A nanobody against a Kingella surface-adhesin E family protein

The target was a surface-adhesin E family protein from Kingella, and the sequence used may represent just one domain of it.

Target sequence: MKKLSVLLCLLGLSGTGWAESLIIIGITNDGVLYGDLSSRTPNRAWFVYNYTKPQKLPFNPRKFYTQVKFYVEINCSTRQLAILTSISYSRSGRVIDNQTPQYPQLSYVTPGTWGEDMYQFVCHSYPQ

The site lay across several strands of the target, including Y49, Y51, V68, F70 and I83. It also took in the helical residue W114 and surrounding loops, among them T28 to D30 and Q55 to F59.

The binder was a 112-residue nanobody. Residues are numbered sequentially along each chain, without any antibody numbering scheme.

Starting design: EVQLVESGGGLVQAGGSLRLSCVASGIEIFFHTMAWYRQPPGNERDWVATIALMRTEYADSVKGRFTVSRDNAKNTLYLQMNSLEPEDTATYYCWDNNNDIWGQGTLVTVSS

Modelled complex:
């Protein structure tokens, strides 16, 4: 599945997003990536990744998750991002795992990857 | 199509270090649970380490000596192996839990 260009919807027009504040920013072979408009600041936003199939939690294989929500900080001038928090949810919406590292790792945004989709969502779709 | 290609194995003396790489294509490894397994000669495949989002876990036998990591920009999973022992001799495999896909493996031999 190829990446889909994200369009900001006005007057009730929307892409393939299902929540009022979530819009599709990328599609992969095994999931859909969303940006959360209501959480967006000049350098941060929540993102959601929905898997097409349930995923086993490797540290407790009796538990499954279908969705990960994560909070990302992006430096728009240096094209670096850091994931501040990640939360995994079951199909019923229960929290299965929740991680907030004390020292988040920086990654460079690479064109053609999920990081570019997040970068565009925060940095090029937000008025400065 | 998902592919995993391991590299970096070889012969090393006890006490030495190696870094294994697993280059992935057809997936974004950040969104997947990725793991290293090893198969000692004549034995079954044993779990070594797992990375899932921001969480890592290690088998007791390697804890403190091995570190799993990934470089999302290169879509590559790493296993840094320090203080190697002859008991670490095995073929090491990269595994994508989400797709149940294995690499072909890379042989590590630790001599005394």
């Amino acid at each position: 599945m190829k990446k889909l260009s994200v369009l900001l919807c006005l007057l009730g027009l929307s892409g393939t997003g299902w929540a009022e504040s979530l819009i599709i920013i990328g599609i992969t072979n095994d999931g859909v990536l969303y940006g959360d408009l209501s959480s967006r600041t000049p350098n941060r936003a929540w993102f959601v990744y929905n898997y097409t199939k349930p995923q086993k939690l490797p540290f407790n294989p009796r538990k499954f998750y279908t969705q990960v929500k994560f909070y990302v900080e992006i430096n728009c001038s240096t094209r670096q991002l850091a994931i501040l928090t990640s939360i995994s949810y079951s199909r019923s919406g229960r929290v299965i795992d929740n991680q907030t590292p004390q020292y988040p790792q920086l990654s460079y945004v690479t064109p053609g990857t999920w990081g570019e989709d997040m970068y565009q969502f925060v940095c090029h779709s937000y008025p400065q | 199509e998902v592919q995993l290609v391991e590299s970096g194995g070889g012969l090393v003396q006890a006490g030495g270090s190696l870094r294994l790489s697993c280059v992935a294509s057809g997936i974004e490894i950040f969104f997947h649970t990725m793991a290293w397994y090893r198969q000692p000669p004549g034995n079954e495949r044993d779990w070594v380490a797992t990375i899932a989002l921001m969480r890592t876990e290690y088998a007791d036998s390697v804890k403190g000596r091995f570190t799993v990591s990934r470089d999302n920009a290169k879509n590559t999973l790493y296993l840094q192996m320090n203080s190697l022992e002859p008991e670490d001799t095995a073929t090491y495999y990269c595994w994508d839990n989400n797709n149940d896909i294995w690499g072909q493996g890379t042989l590590v031999t630790v001599s005394s």

All structures and binding outcomes described here were predicted by a model, and none was measured. In the starting complex, the binder's CDR1 lay against the target's aromatic residues, CDR2 stretched from target P58 and F59 to P101, and CDR3 reached target Q55. A script chose the substitutions, and each round was built on and compared with the best design so far, the current lead.

The first round made E57->S in CDR2, which, per the model, probably lowered affinity. The glutamate had rested against target F59, and with serine the binder could no longer be placed with confidence. Serine is too short to cover a ring in the same way, but without a reliable complex the cause remained uncertain. The starting design stayed the lead.

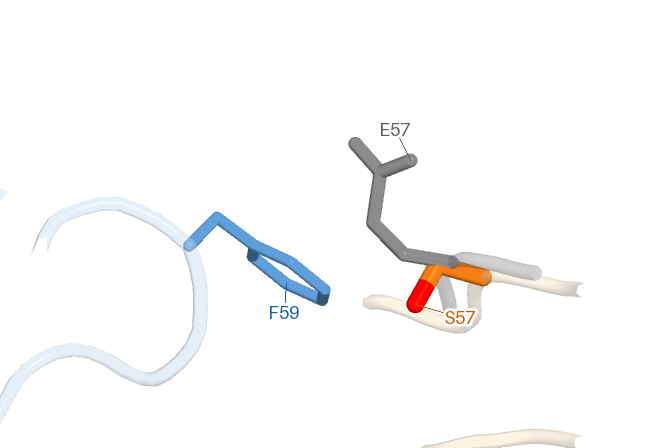
Binder E57->S beside target F59, with the old side chain in gray, the new one in orange and the target's residues in blue. In every panel, a dashed line is a polar contact in that particular model; the description keeps to bonds found in a majority of the models.

The L53->A variant, also in CDR2, was predicted to bind far less tightly than the current lead. The leucine had been in contact with target V68, and the alanine version had no dependable docked position. Cutting leucine back to a methyl group presumably left a hydrophobic patch on the strands uncovered. L53 was retained.

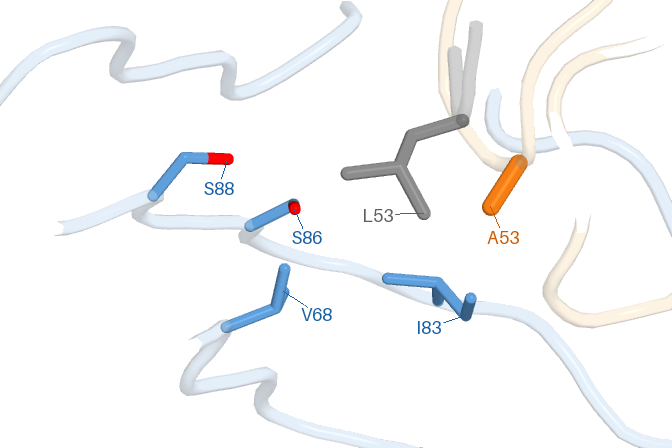
Binder L53->A with target V68, I83, S86 and S88.

From what the model said, F30->Y in CDR1 likely diminished binding by a large margin. The phenylalanine had sat among target F70, I83 and W114, whereas the tyrosine variant gave no trustworthy complex. The only difference is a hydroxyl, so I would infer that this greasy spot had either no room or no hydrogen-bonding partner for it. The substitution was dropped.

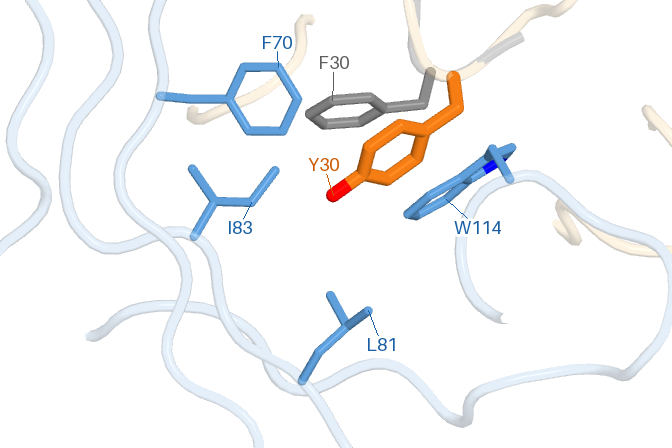
Binder F30->Y with target F70, L81, I83 and W114.

Following E28->R in CDR1, the complex was predicted to be less stable. The glutamate had lain along target W114, and the model was unsure where the arginine variant belonged. Arginine can stack well on tryptophan, so its extra length or reversed charge may have been the difficulty, though no new contacts were available to tell. E28 stayed.

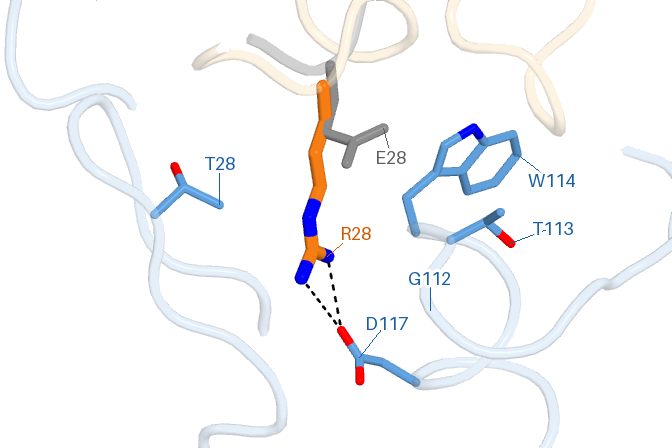
Binder E28->R with target T28, G112, T113, W114 and D117.

Next came T33->I in CDR1, which by the model's estimate probably lowered affinity sharply. The threonine had touched target P58, and with isoleucine no convincing arrangement emerged. The swap replaces a hydroxyl with a larger hydrocarbon branch, which may have fitted poorly against this target loop. The lead was unchanged.

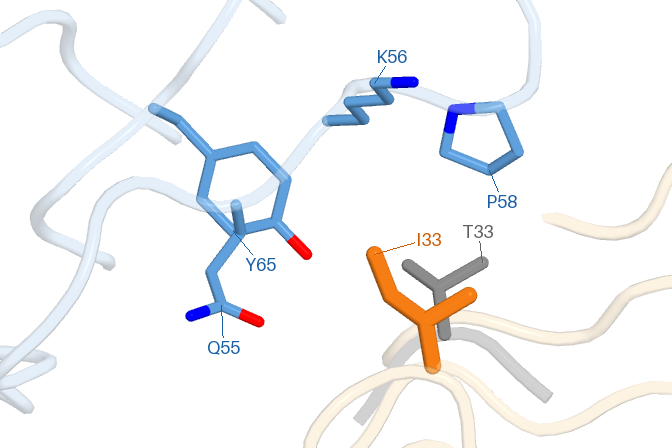
Binder T33->I with target Q55, K56, P58 and Y65.

The N97->D variant, in CDR3, was computed to bind more tightly than the current lead. The asparagine had only grazed target K56, and the aspartate did the same, so the contacts alone did not explain the gain. A negative charge near a lysine is nevertheless a plausible electrostatic benefit. This design became the current lead.

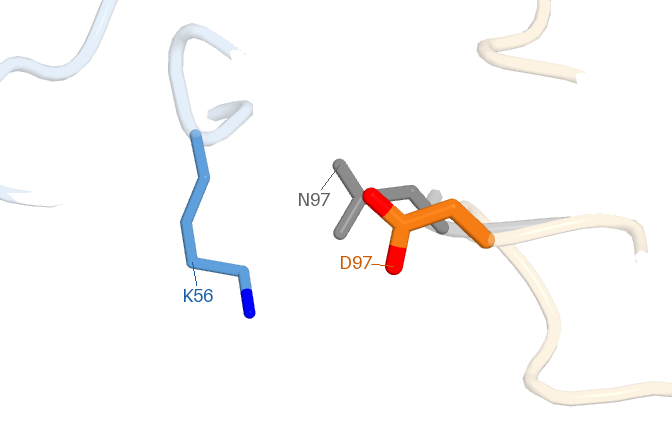
Binder N97->D beside target K56.

One round combined E28->D and F30->L in CDR1 with E57->S in CDR2, and the model suggested that together they greatly diminished binding. The contacts looked much the same. Binder D28 still met target W114, S57 still met F59, and L30 reached F70 as well as the I83 and W114 that the phenylalanine touched in this lead. Three smaller side chains may have fitted less snugly, but none could be blamed individually, even though E57->S had already fared poorly alone. All three were discarded.

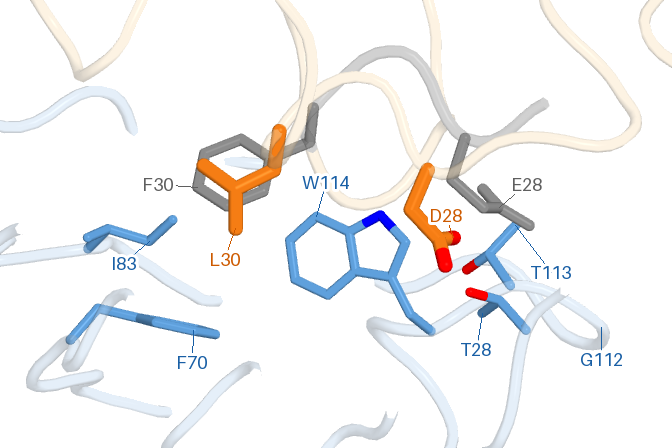
Binder F30->L and E28->D with target T28, F70, I83, G112, T113 and W114.

After E57->G in CDR2, the modelled complex was about as stable as before. Glycine kept only a trace of the contact with target F59. Elsewhere, binder L53 reached target F70 and binder D97 formed a salt bridge with target K56, which perhaps compensated. Since the whole side chain could go at no clear cost, lost contact with F59 was unlikely to be the full explanation for the serine result. The current lead kept E57.

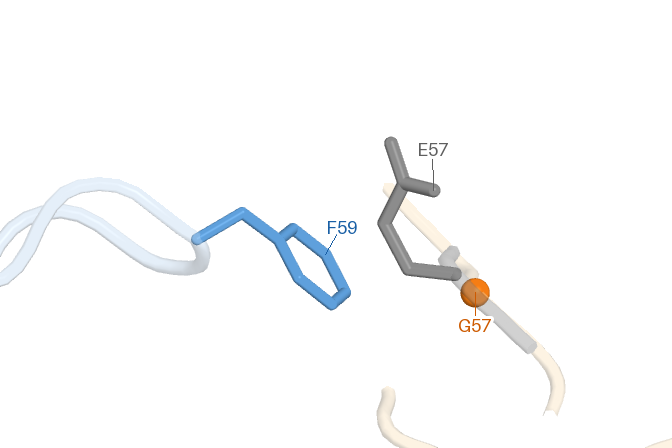
Binder E57->G beside target F59.

Another round brought together G26->E and F31->G in CDR1 and L53->H in CDR2, which, per the model, probably reduced affinity drastically. In the lead, the backbone of G26 had hydrogen bonded to target N29, and L53 had touched V68. Binder F31 had nestled against target Y49, F70 and W114, with a backbone hydrogen bond to Y51. The variant could not be docked reliably. Removing a ring and making a hydrophobic position polar were both plausible causes, but their effects could not be separated. None was kept.

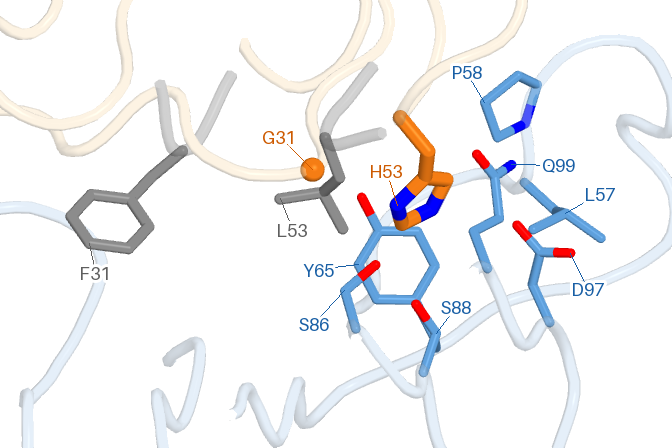
Binder L53->H and F31->G with target L57, P58, Y65, S86, S88, D97 and Q99.

The M54->L variant, in CDR2, was expected to bind more tightly than the current lead. Methionine had contacted target I83, Q99 and P101, and leucine kept these while adding T85 and S86. A branched, less flexible hydrophobic side chain seemed to suit this stretch of strand surface. L54 was carried forward alongside D97 as the new lead.

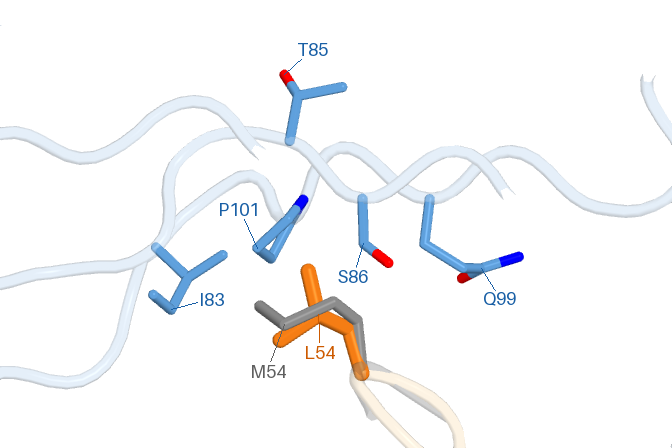
Binder M54->L with target I83, T85, S86, Q99 and P101.

Going by the model, F31->L in CDR1 likely weakened binding a great deal. The phenylalanine had engaged four target aromatics, Y49, Y51, F70 and W114. Leucine kept Y49, W114 and the backbone hydrogen bond to Y51, but lost the packing against Y51 and F70. A new backbone hydrogen bond from binder framework residue R70 to target Q105 did not make up for it. The cluster appeared to need a broad, flat ring, and F31 stayed.

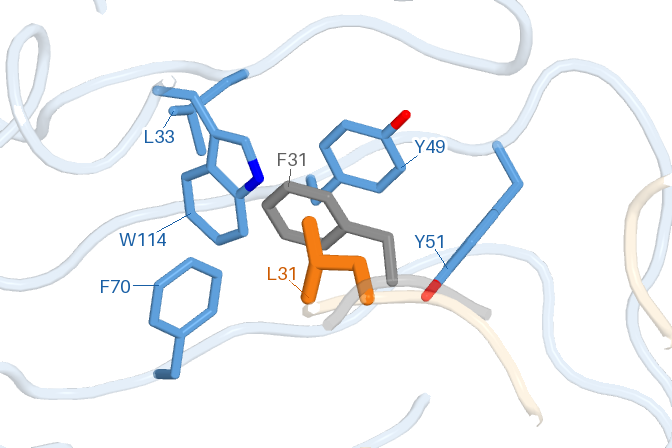
Binder F31->L with target L33, Y49, Y51, F70 and W114.

With D97->Y in CDR3, the predicted complex became less stable. In the current lead the aspartate made a salt bridge with target K56, while tyrosine merely lay against that lysine. Aspartate had now outperformed both a small neutral residue and a large one, which suggested that its charge was what mattered. D97 was retained.

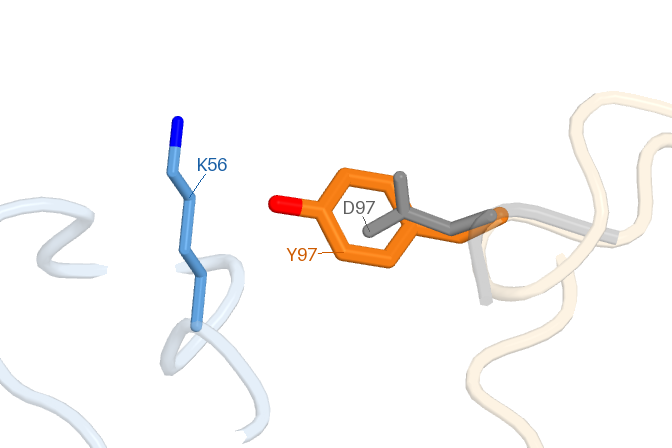
Binder D97->Y beside target K56.

The combination of E28->D in CDR1 with L54->T and E57->D in CDR2 probably lowered affinity, according to the model. The binder shifted on the target. Its D28 stayed against target W114 and added contact with T28 and hydrogen bonds to D30 and W114. However, T54 held only target I83 and P101, and D57 let go of F59. Elsewhere, binder L53 gained target I83 and binder N98 a hydrogen bond to Y65, while binder G26, F30 and A52 lost target N29, F70 and P58, respectively. The new polar contacts may not have repaid the lost packing, though no one substitution could be singled out. The lead stood.

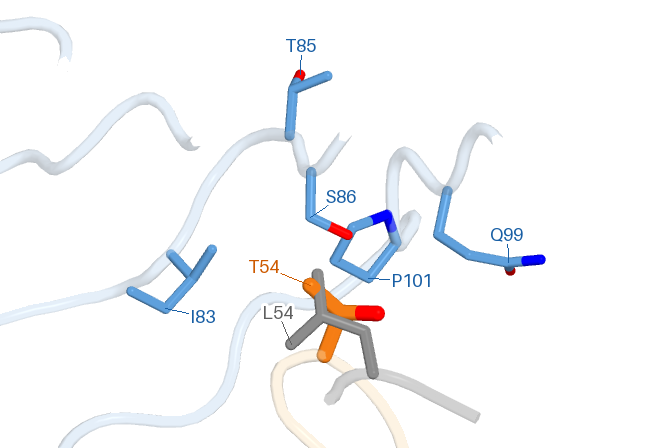
Binder L54->T with target I83, T85, S86, Q99 and P101.

A variant carrying A52->G, L54->V and R55->K, all in CDR2, was predicted to bind more tightly than the current lead. Locally, it gave up contacts. G52 left target P58, and V54 kept I83, Q99 and P101 but not T85 or S86. Binder R55 had lain on target F59 and formed a salt bridge with the target's own D97, whereas K55 only brushed Q99 and Q105.

The binder also moved, losing the contacts of its G26, F30 and T50 with target N29, F70 and F59, respectively. In exchange, the backbones of binder I27 and E28 hydrogen bonded to target N29 and D30, and E28 gained a hydrogen bond to W114. A slimmer CDR2 may have let CDR1 settle better, but the credit belonged to the set as a whole. All three substitutions entered the current lead.

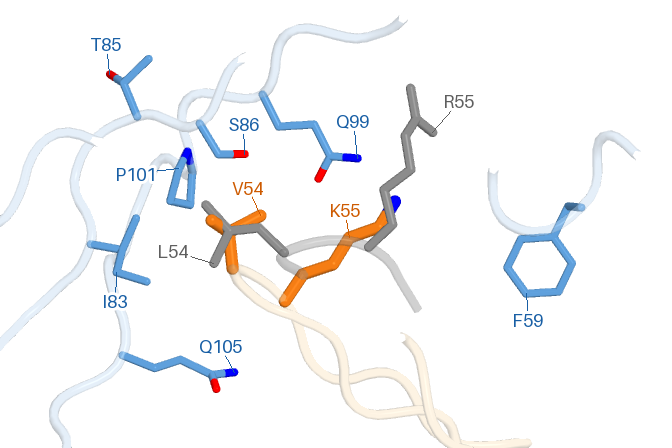
Binder L54->V and R55->K with target F59, I83, T85, S86, Q99, P101 and Q105.

From the model's account, T33->N in CDR1 likely had little effect on binding. Asparagine touched target P58 just as threonine had. Set beside the isoleucine result, which came from an earlier lead, this hinted that the position tolerated a modest polar side chain better than a bulky hydrophobic one. The current lead kept T33.

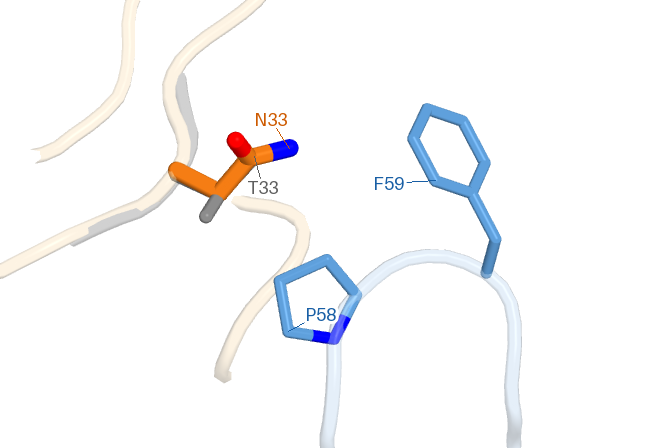
Binder T33->N with target P58 and F59.

Following F31->L in CDR1, V54->L in CDR2 and N98->T in CDR3, the computed complex was far less stable. L31 kept target Y49, F70 and the backbone bond to Y51, but stopped packing against Y51 and W114. L54 regained target T85 and S86. T98 held on to target Q55 but lost the asparagine's hydrogen bonds to Y65 and the K56 backbone. As the binder shifted, its I27 lost target N29, its E28 traded T28 and D30 for T113 and the W114 backbone, and its F30 regained F70. F31->L was the likeliest culprit, having been so costly alone, although the others may have contributed. The set was rejected.

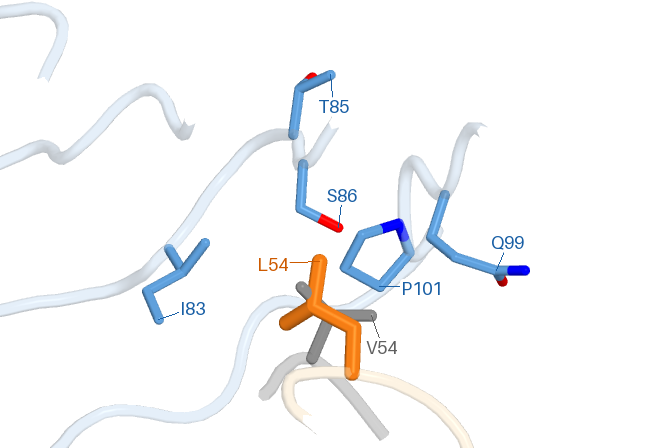
Binder V54->L with target I83, T85, S86, Q99 and P101.

The best design overall therefore differed from the start by A52->G, M54->V, R55->K and N97->D. It was predicted to bind far better than the starting nanobody, and its interface was modelled with confidence.

Final design: EVQLVESGGGLVQAGGSLRLSCVASGIEIFFHTMAWYRQPPGNERDWVATIGLVKTEYADSVKGRFTVSRDNAKNTLYLQMNSLEPEDTATYYCWDDNNDIWGQGTLVTVSS

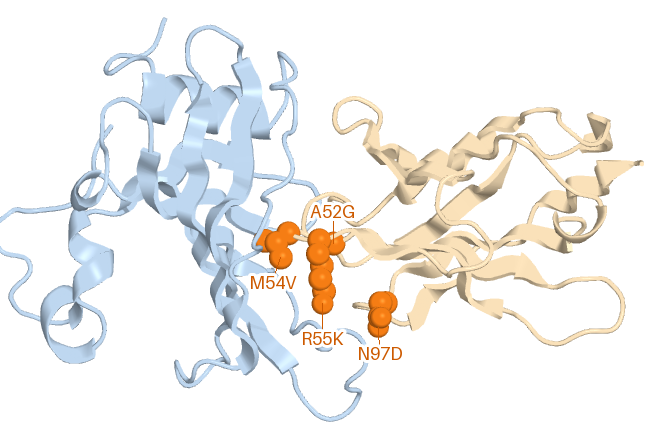
The whole final complex, with the target in pale blue, the binder in pale orange and the side chains that differ from the start as orange spheres.

For this target, the predictions favored a hydrophobic core with polar anchors around it. In the core, they favored phenylalanine at binder position 31 against target Y49, Y51, F70 and W114, and another at 30 against I83 and W114. Aliphatic side chains suited CDR2, with leucine at 53 over target V68 and I83, and leucine or valine at 54 near I83, Q99 and P101. Valine was supported only in company with G52 and K55.

Around that core, the predictions favored an acid at binder 97 for target K56 and a modest polar residue at 33 beside target P58. The best design also used binder E28 against target W114 and the T28 to D30 loop, and binder N98 to hydrogen bond with target Q55, K56 and Y65. They argued against shrinking binder 31 or 53, adding a hydroxyl at 30, removing the charge at 97, or placing arginine at 28, isoleucine at 33 or serine at 57.